The starting design is a 113-residue nanobody modelled against a CBS domain-containing protein from Hyphomicrobiales. Its CDR1 lies against acidic target loops, CDR2 and nearby framework residues meet a charged, partly helical stretch, and CDR3 sits at the end of that stretch.

Target sequence: MHQFLEQTVDRYMTRDVRTVSCDLTMDKLNDLFASDDFNAYPVVDDQREAIGLVTKFDFLKCFAITLSSVVPHYDELMRRAVSDVMIHEFIYVGPTTKLARVLQLMVEHRLRSIPVMGGGRNLVGIISREDVMRALRDSTRGD

Starting design: EVQLVESGGGVVQPGGSLRLSCVASRITRKLYSMAWYRQTPGNQRDWLATILRSGDANYADSVKGRFTVSRDNAKNTVYLQMNSLRPEDTALYYCRDSVRGYWGQGTLVTVSS

Structure prediction before any mutation:
Amino acid sequence: MHQFLEQTVDRYMTRDVRTVSCDLTMDKLNDLFASDDFNAYPVVDDQREAIGLVTKFDFLKCFAITLSSVVPHYDELMRRAVSDVMIHEFIYVGPTTKLARVLQLMVEHRLRSIPVMGGGRNLVGIISREDVMRALRDSTRGD
Amino acid sequence: EVQLVESGGGVVQPGGSLRLSCVASRITRKLYSMAWYRQTPGNQRDWLATILRSGDANYADSVKGRFTVSRDNAKNTVYLQMNSLRPEDTALYYCRDSVRGYWGQGTLVTVSS
């Protein structure tokens, strides 16, 4: 367990991050969620800087019926841009952030994955609950 | 620190037209997706239209055919042309920088006889 507290994000993060454009439409995002086994995509601009995050939960929130509303027009929702519905102020960490801090953030904010940012808004990876669980297993087995 | 300022609101008769403008300033990067919303008292802001940097536009069904969004990227300005206005179009109209999540302060449109 002490060894886990000293581990950093860069050792366990996924470096080949699947991203989406801010101009992508919601119907295309739906296609990506259907074909991939990812719960979230960082959103990038034309300079590949991370500007937002879109999750399956954020996608589904757009289609939720409110207590005070008539059923939404799903076709018009599918034509909207990802940038209209993405999380703008998303939680992120750096590559040298301790895994214990990542775990705190995941628990406190109920996050499934956290983008990893280098200098500026340079996206360098993503760290998931599964990555943290792998680090815990490694630390408790002595393997 | 993007600042969005809407203008062009006013009072108009049913069936009339107005053109709203949204000027963005303090921009350190390009404007990408820009959107128009409206709000009546006590209600959520309703999405009306989004325009991509390319100029491609999408509309809510309630305004399709009556409203047209356009942009001038050189002037960092987005427009909303509103035709065939109805009393139910009375609202505070906001533009939004969808990428940065900023809102303007709004411009009031009143449609009444």
């Amino acid at each position: 367990m002490h060894q886990f507290l000293e581990q950093t994000v860069d050792r366990y993060m996924t470096r080949d991050v699947r991203t989406v454009s801010c101009d992508l439409t919601m119907d295309k995002l739906n296609d990506l969620f259907a074909s991939d086994d990812f719960n979230a995509y960082p959103v990038v601009d034309d300079q590949r800087e991370a500007i937002g995050l879109v999750t399956k939960f954020d996608f589904l929130k757009c289609f939720a019926i409110t207590l005070s509303s008539v059923v939404p027009h799903y076709d018009e929702l599918m034509r909207r841009a990802v940038s209209d519905v993405m999380i703008h102020e998303f939680i992120y960490v750096g590559p040298t952030t301790k895994l214990a801090r990542v775990l705190q953030l995941m628990v406190e904010h109920r996050l499934r994955s956290i983008p990893v940012m280098g200098g500026g808004r340079n996206l360098v990876g993503i760290i998931s609950r599964e990555d943290v669980m792998r680090a815990l297993r490694d630390s408790t087995r002595g393997d | 620190e993007v600042q969005l300022v809407e203008s062009g609101g006013g009072v108009v008769q049913p069936g009339g037209s107005l053109r709203l403008s949204c000027v963005a300033s303090r921009i350190t990067r390009k404007l990408y997706s820009m959107a128009w919303y409206r709000q009546t008292p006590g209600n959520q802001r309703d999405w009306l239209a989004t325009i991509l940097r390319s100029g491609d536009a999408n509309y809510a069904d309630s305004v399709k055919g009556r409203f047209t969004v356009s942009r001038d990227n050189a002037k960092n300005t987005v427009y909303l042309q509103m035709n065939s206005l109805r009393p139910e179009d009375t609202a505070l109209y906001y533009c939004r920088d969808s990428v940065r999540g900023y809102w303007g302060q709004g411009t009031l449109v009143t449609v009444s006889s």

All structures and outcomes here are computed predictions, not measurements. Numbering is sequential along each chain rather than by an antibody scheme, and residues belong to the binder unless marked as the target's. Each step mutates the template, meaning the best design so far.

## Step 1: S33R, Y59W, G101A

Q: Ser33 in CDR1 hydrogen-bonds to target Asp23 and Ser83, the Tyr59 backbone in CDR2 bonds to target Arg79, and Gly101 in CDR3 grazes target His88. Do S33R, Y59W and G101A leave binding unchanged?

A: No, predicted binding falls sharply, and the template stays. No reliable pose emerges. Arginine may be too bulky at position 33, though the three effects cannot be separated.

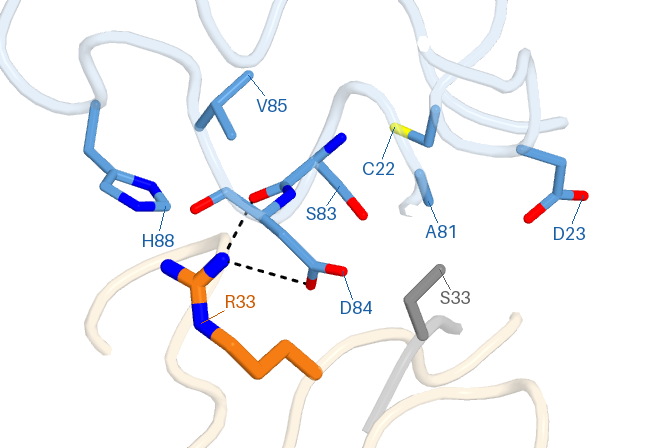
S33R near target Asp23 and Ser83, with the old side chain gray, the new one orange and target residues blue. These views use one predicted model apiece and draw its polar contacts as dashes; the text goes by what most predictions agree on, which may be fewer bonds.

## Step 2: V99Q

Q: Val99 in CDR3 rests against target Cys22 and Ile51, and its backbone hydrogen-bonds to target His88. Is binding weaker or stronger with V99Q?

A: Weaker, by prediction, so valine stays. The binder's placement becomes uncertain. Glutamine may be too long for this small, nonpolar patch.

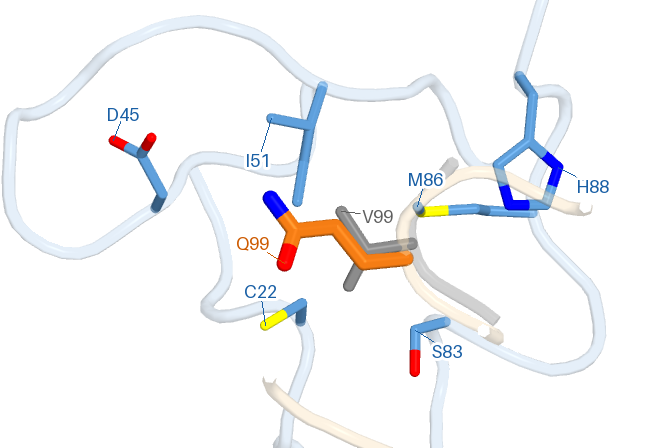
V99Q beside target Cys22, Ile51 and His88.

## Step 3: R96I, V99I

Q: Arg96 in CDR3 hydrogen-bonds to the target's His88 and Asp84 backbone, while Val99 touches target Cys22 and Ile51. What do R96I and V99I do to binding?

A: They greatly weaken predicted binding and are dropped. There is no dependable pose. Isoleucine cannot make arginine's side-chain hydrogen bonds, though extra bulk at 99 could also matter.

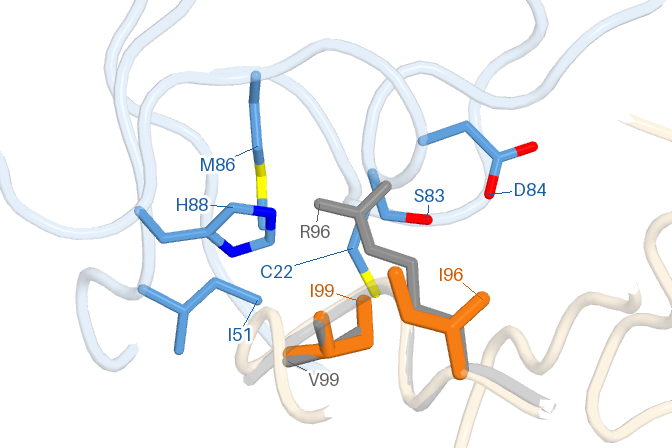
R96I and V99I overlaid on the template's pose, near target Ile51, Asp84 and His88.

## Step 4: R29L

Q: Arg29 in CDR1 forms salt bridges with target Asp45 and Glu49 and lies against the like-charged target Arg121. Does R29L leave binding unchanged?

A: No, modelled binding drops steeply, so arginine stays. The complex cannot be placed with confidence. A greasy leucine may suit these charged surroundings poorly, but the result does not prove that the salt bridges are essential.

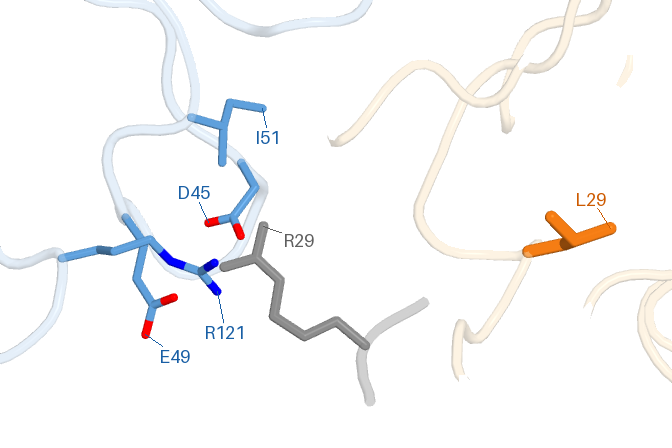
R29L overlaid on the template's pose, near target Asp45, Glu49 and Arg121.

## Step 5: R29P, V99A, R100S

Q: Arg29 pairs with target Asp45 and Glu49, Val99 covers target Cys22 and Ile51, and Arg100 in CDR3 brushes target His88. Weaker or stronger: binding with R29P, V99A and R100S?

A: Weaker in the prediction, and none is kept. The pose is unreliable. Proline might distort CDR1 and alanine might underfill valine's place, but no single mutation can be blamed.

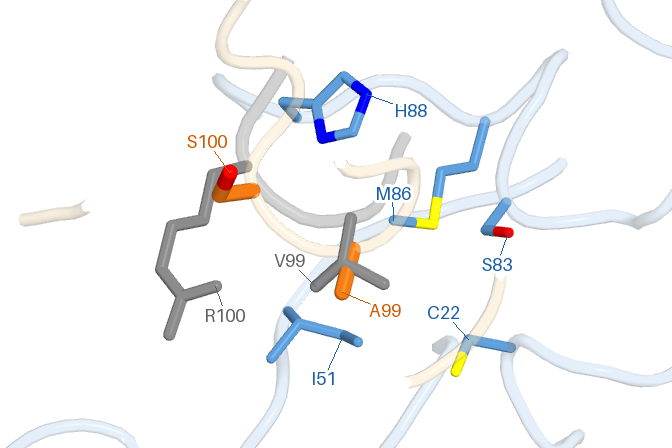
V99A and R100S near target Cys22, Ile51 and His88.

## Step 6: G101N

Q: Gly101, which has no side chain, scarcely reaches target His88. What does G101N do to binding?

A: It strengthens predicted binding and enters the template. Asn101 lies against target His88, probably supplying contact that glycine cannot. Elsewhere, Arg96 comes near the like-charged target Arg80, and Arg29 stops leaning on target Arg121.

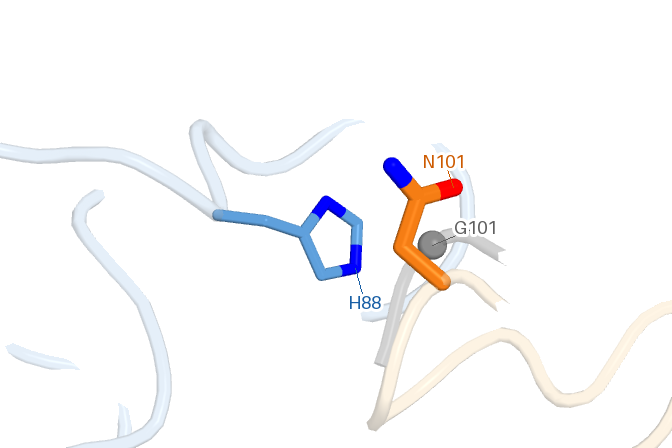
G101N beside target His88.

## Step 7: Y32L

Q: Tyr32 in CDR1 sits against target Cys22, Asp45 and Asp46, hydrogen-bonding to the last. Does Y32L leave binding unchanged?

A: Yes, computed binding is about the same, and the template stays. Leucine still touches both target aspartates, which suggests that tyrosine's hydrogen bond is dispensable.

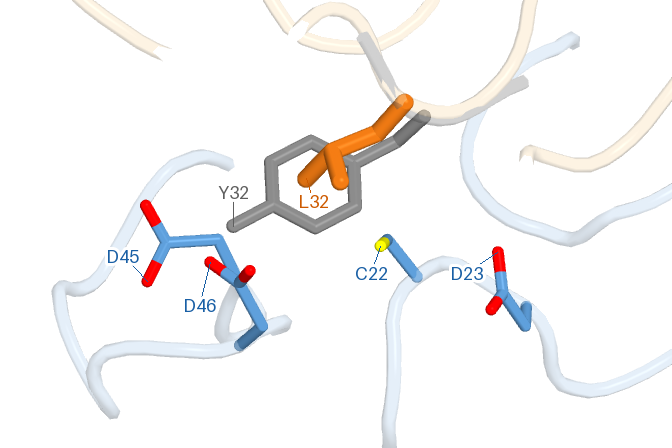
Y32L beside target Cys22, Asp45 and Asp46.

## Step 8: S33V

Q: Ser33 makes hydrogen bonds with target Asp23 and Ser83. Is binding weaker or stronger with S33V?

A: Neither, as modelled, so the template is unchanged. Valine nestles against target Cys22, Asp23 and Ala81. Its compact packing plausibly makes up for the lost hydrogen bonds.

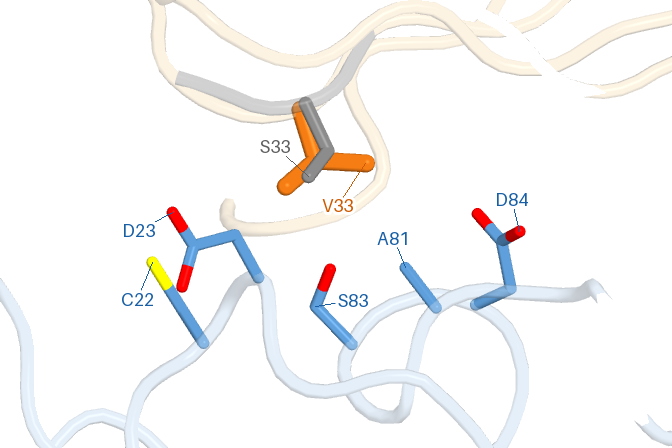
S33V among target Cys22, Asp23, Ala81 and Ser83.

## Step 9: S98Y, N101S

Q: Ser98 in CDR3 touches target Ser83 and Asp84 and hydrogen-bonds to that aspartate. Its backbone bonds to target His88, which Asn101 also contacts. What do S98Y and N101S do to binding?

A: They weaken predicted binding severely and are discarded. No trustworthy pose remains. Tyrosine may not fit serine's space, and shortening residue 101 could add to the loss.

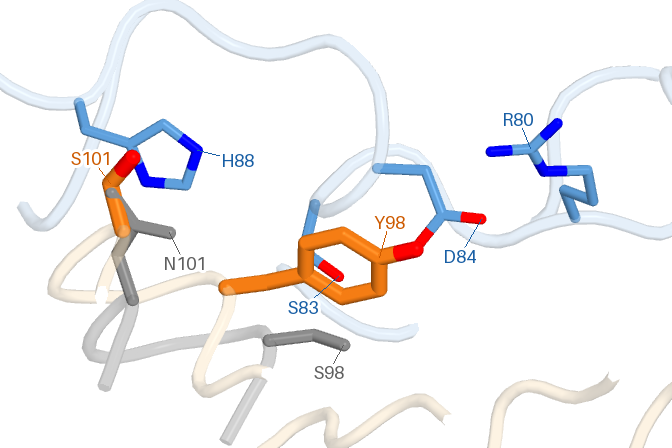
S98Y and N101S near target Ser83, Asp84 and His88.

## Step 10: R96P, S98G

Q: Arg96 hydrogen-bonds to the backbone of target Asp84, and Ser98 bonds to target Asp84 and His88. Do R96P and S98G leave binding unchanged?

A: No, expected binding goes far down, and both are rejected. The binder's position is unresolved. Both side chains lose their ability to hydrogen-bond, and rigid proline together with flexible glycine may reshape CDR3.

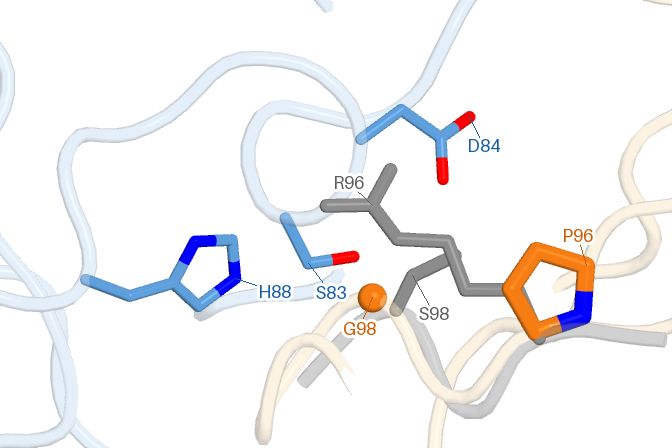
R96P and S98G near target Ser83, Asp84 and His88.

## Step 11: Y32L, S33V, R53K

Q: Tyr32 contacts target Cys22, Asp45 and Asp46, Ser33 bonds to target Asp23 and Ser83, and Arg53 in CDR2 skims target Asp23. Weaker or stronger: binding with Y32L, S33V and R53K?

A: Stronger in the prediction, and all three join the template. Leu32 keeps tyrosine's packing partners, Val33 meets target Cys22 and Asp23, and Lys53 settles against target Asp23. Since the first two are neutral singly, the gain may come from lysine or from the combination.

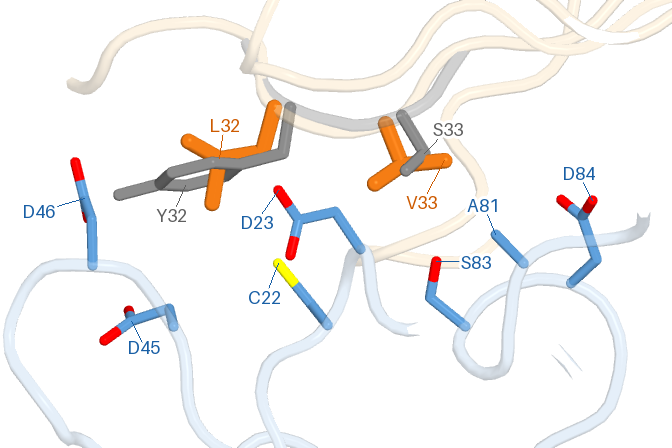
Y32L and S33V near target Cys22, Asp23, Asp45 and Asp46.

## Step 12: L52V, V99N

Q: Leu52 in CDR2 leans on target Asp23, and Val99 on target Cys22 and Ile51. What do L52V and V99N do to binding?

A: Nothing notable: predicted binding holds steady, and neither is kept. Both preserve those contacts, and Asn99 adds a hydrogen bond to target Ser83. Compared with the longer glutamine of step 2, this suggests that size matters more than polarity at 99.

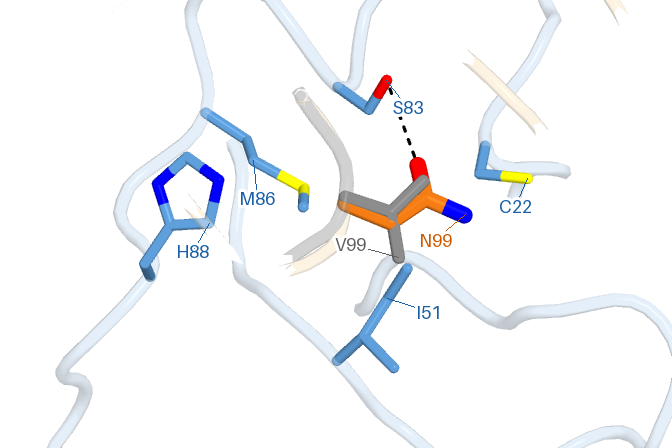
V99N beside target Cys22, Ile51 and Ser83.

## Step 13: L52Y, N58Q

Q: Leu52 touches target Asp23, while Asn58 in CDR2 lies against target Arg79 and hydrogen-bonds to its backbone. Do L52Y and N58Q leave binding unchanged?

A: No, computed binding is much weaker, and the template stands. The model offers no convincing pose. Tyrosine could crowd the target loop, or glutamine could overshoot the backbone that asparagine reaches.

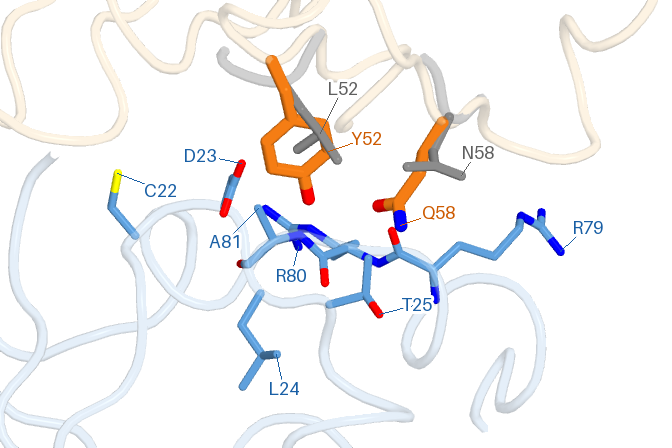
L52Y and N58Q overlaid on the template's pose, near target Asp23 and Arg79.

## Step 14: V33F, A35K, T50V

Q: Val33 contacts target Cys22 and Asp23. Ala35 in CDR1 just reaches target Asp84, to which Thr50 in CDR2 hydrogen-bonds. Is binding weaker or stronger with V33F, A35K and T50V?

A: Far weaker, by prediction, so none carries forward. The docking is uncertain. Two larger side chains may crowd the interface, and valine lacks threonine's hydrogen-bonding hydroxyl; any of these could contribute.

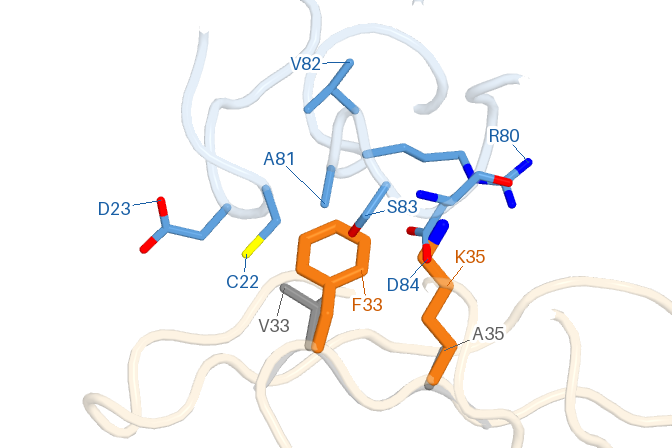
V33F and A35K overlaid on the template's pose, near target Cys22, Asp23 and Asp84.

## Step 15: K53F, Y59W

Q: Lys53 rests on target Asp23, and the Tyr59 backbone hydrogen-bonds to target Arg79. What do K53F and Y59W do to binding?

A: They strengthen modelled binding, and both enter the template. Phe53 has no lasting target contact and Trp59 simply keeps the backbone bond, so their own contacts do not explain the gain. It may be indirect: Arg100 gains a salt bridge with target Asp45, although Arg29 loses a hydrogen bond to target Gln47.

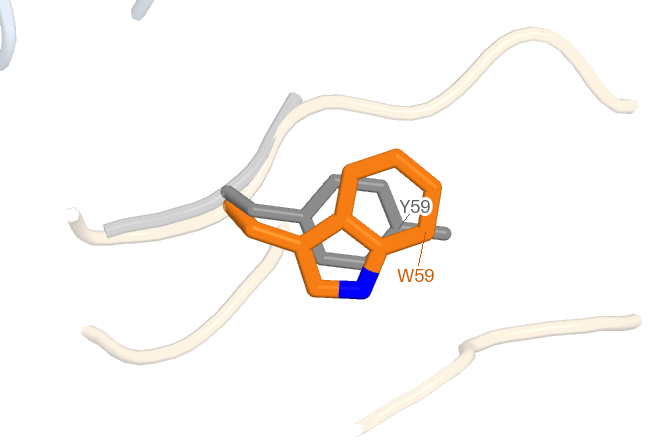
Y59W, with no target residue close enough to be drawn.

## Step 16: R29S

Q: Arg29 now forms a salt bridge with target Glu49. Does R29S leave binding unchanged?

A: Yes, predicted binding is roughly level, and arginine stays. Ser29 makes no persistent target contact. Lys30 gains a salt bridge with target Asp46, perhaps compensating, while Arg100 loses its bridge to target Asp45. This template apparently does not need a positive charge at 29.

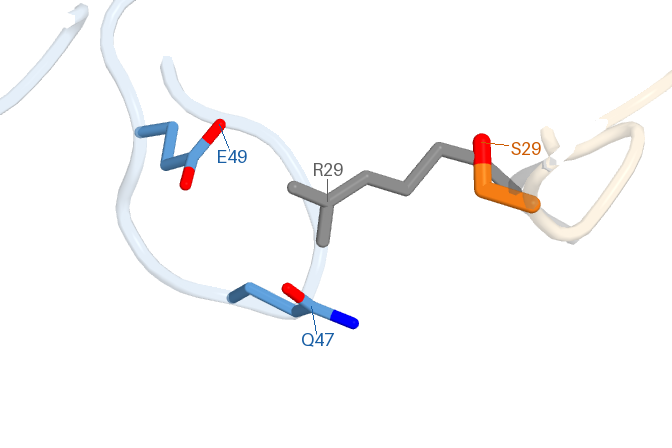
R29S near target Gln47 and Glu49.

## Step 17: L32Y, V33S, N101G

Q: Leu32 touches target Cys22, Asp45 and Asp46, Val33 touches target Cys22 and Asp23, and Asn101 meets target His88. Weaker or stronger: binding with the reversions L32Y, V33S and N101G?

A: Much weaker in the prediction, so the template holds. Tyr32 hydrogen-bonds to target Asp46, Ser33 to target Ser83, Arg29 to target Gln47 and the Val99 backbone to target His88. Yet Ser33 loses valine's packing, and Gly101 hardly reaches that histidine. Close packing across these positions seems to matter more than added hydrogen bonds.

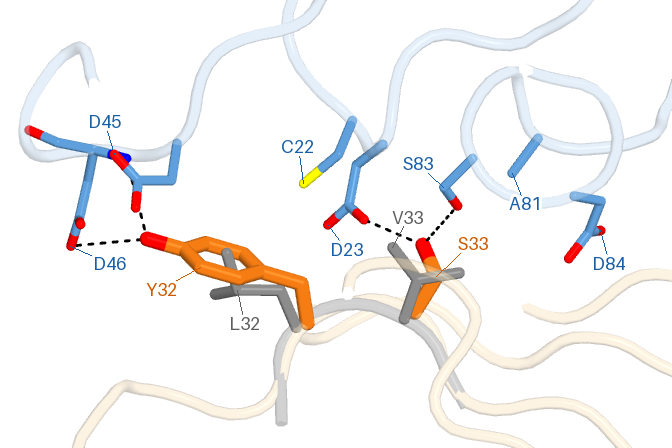
L32Y and V33S near target Cys22, Asp23, Asp46 and Ser83.

## The final design

The best design is the template from step 15, carrying Y32L, S33V, R53F, Y59W and G101N. It has a confidently modelled interface and is predicted to bind far better than the start.

Final sequence: EVQLVESGGGVVQPGGSLRLSCVASRITRKLLVMAWYRQTPGNQRDWLATILFSGDANWADSVKGRFTVSRDNAKNTVYLQMNSLRPEDTALYYCRDSVRNYWGQGTLVTVSS

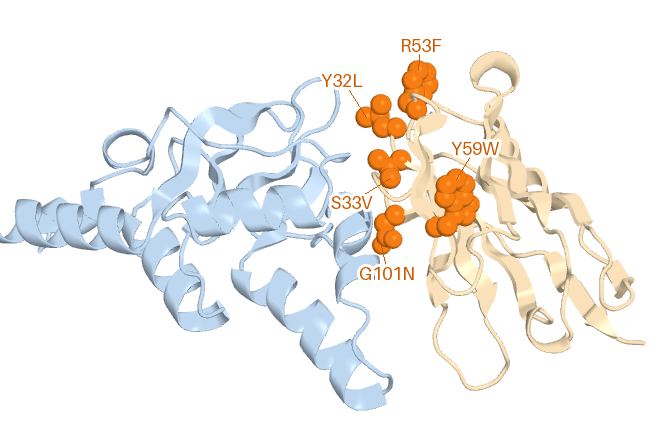
The whole final complex, with the target pale blue, the binder pale orange and side chains that differ from the start as orange spheres.

## What this target wants

The predictions favor close packing by modest side chains: Leu32 and Val33 around target Cys22, valine or perhaps asparagine at 99 against target Ile51, and Asn101 on target His88. Only G101N shows a gain by itself; Phe53 and Trp59 help as a pair, for unclear reasons.

They also favor keeping the polar anchors, Thr50, Arg96 and Ser98 around target Asp84 and Asn58 at target Arg79, though that evidence comes from combined mutations. Framework residues Tyr37, Trp47 and Asp61 meet the target's Glu76, Arg79 and Arg80 patch but remain untested.

The clearest things to avoid are leucine at 29 and glutamine at 99. Less certainly, the predictions disfavor bulky side chains at 33, 35, 52 and 98, and proline at 29 or 96.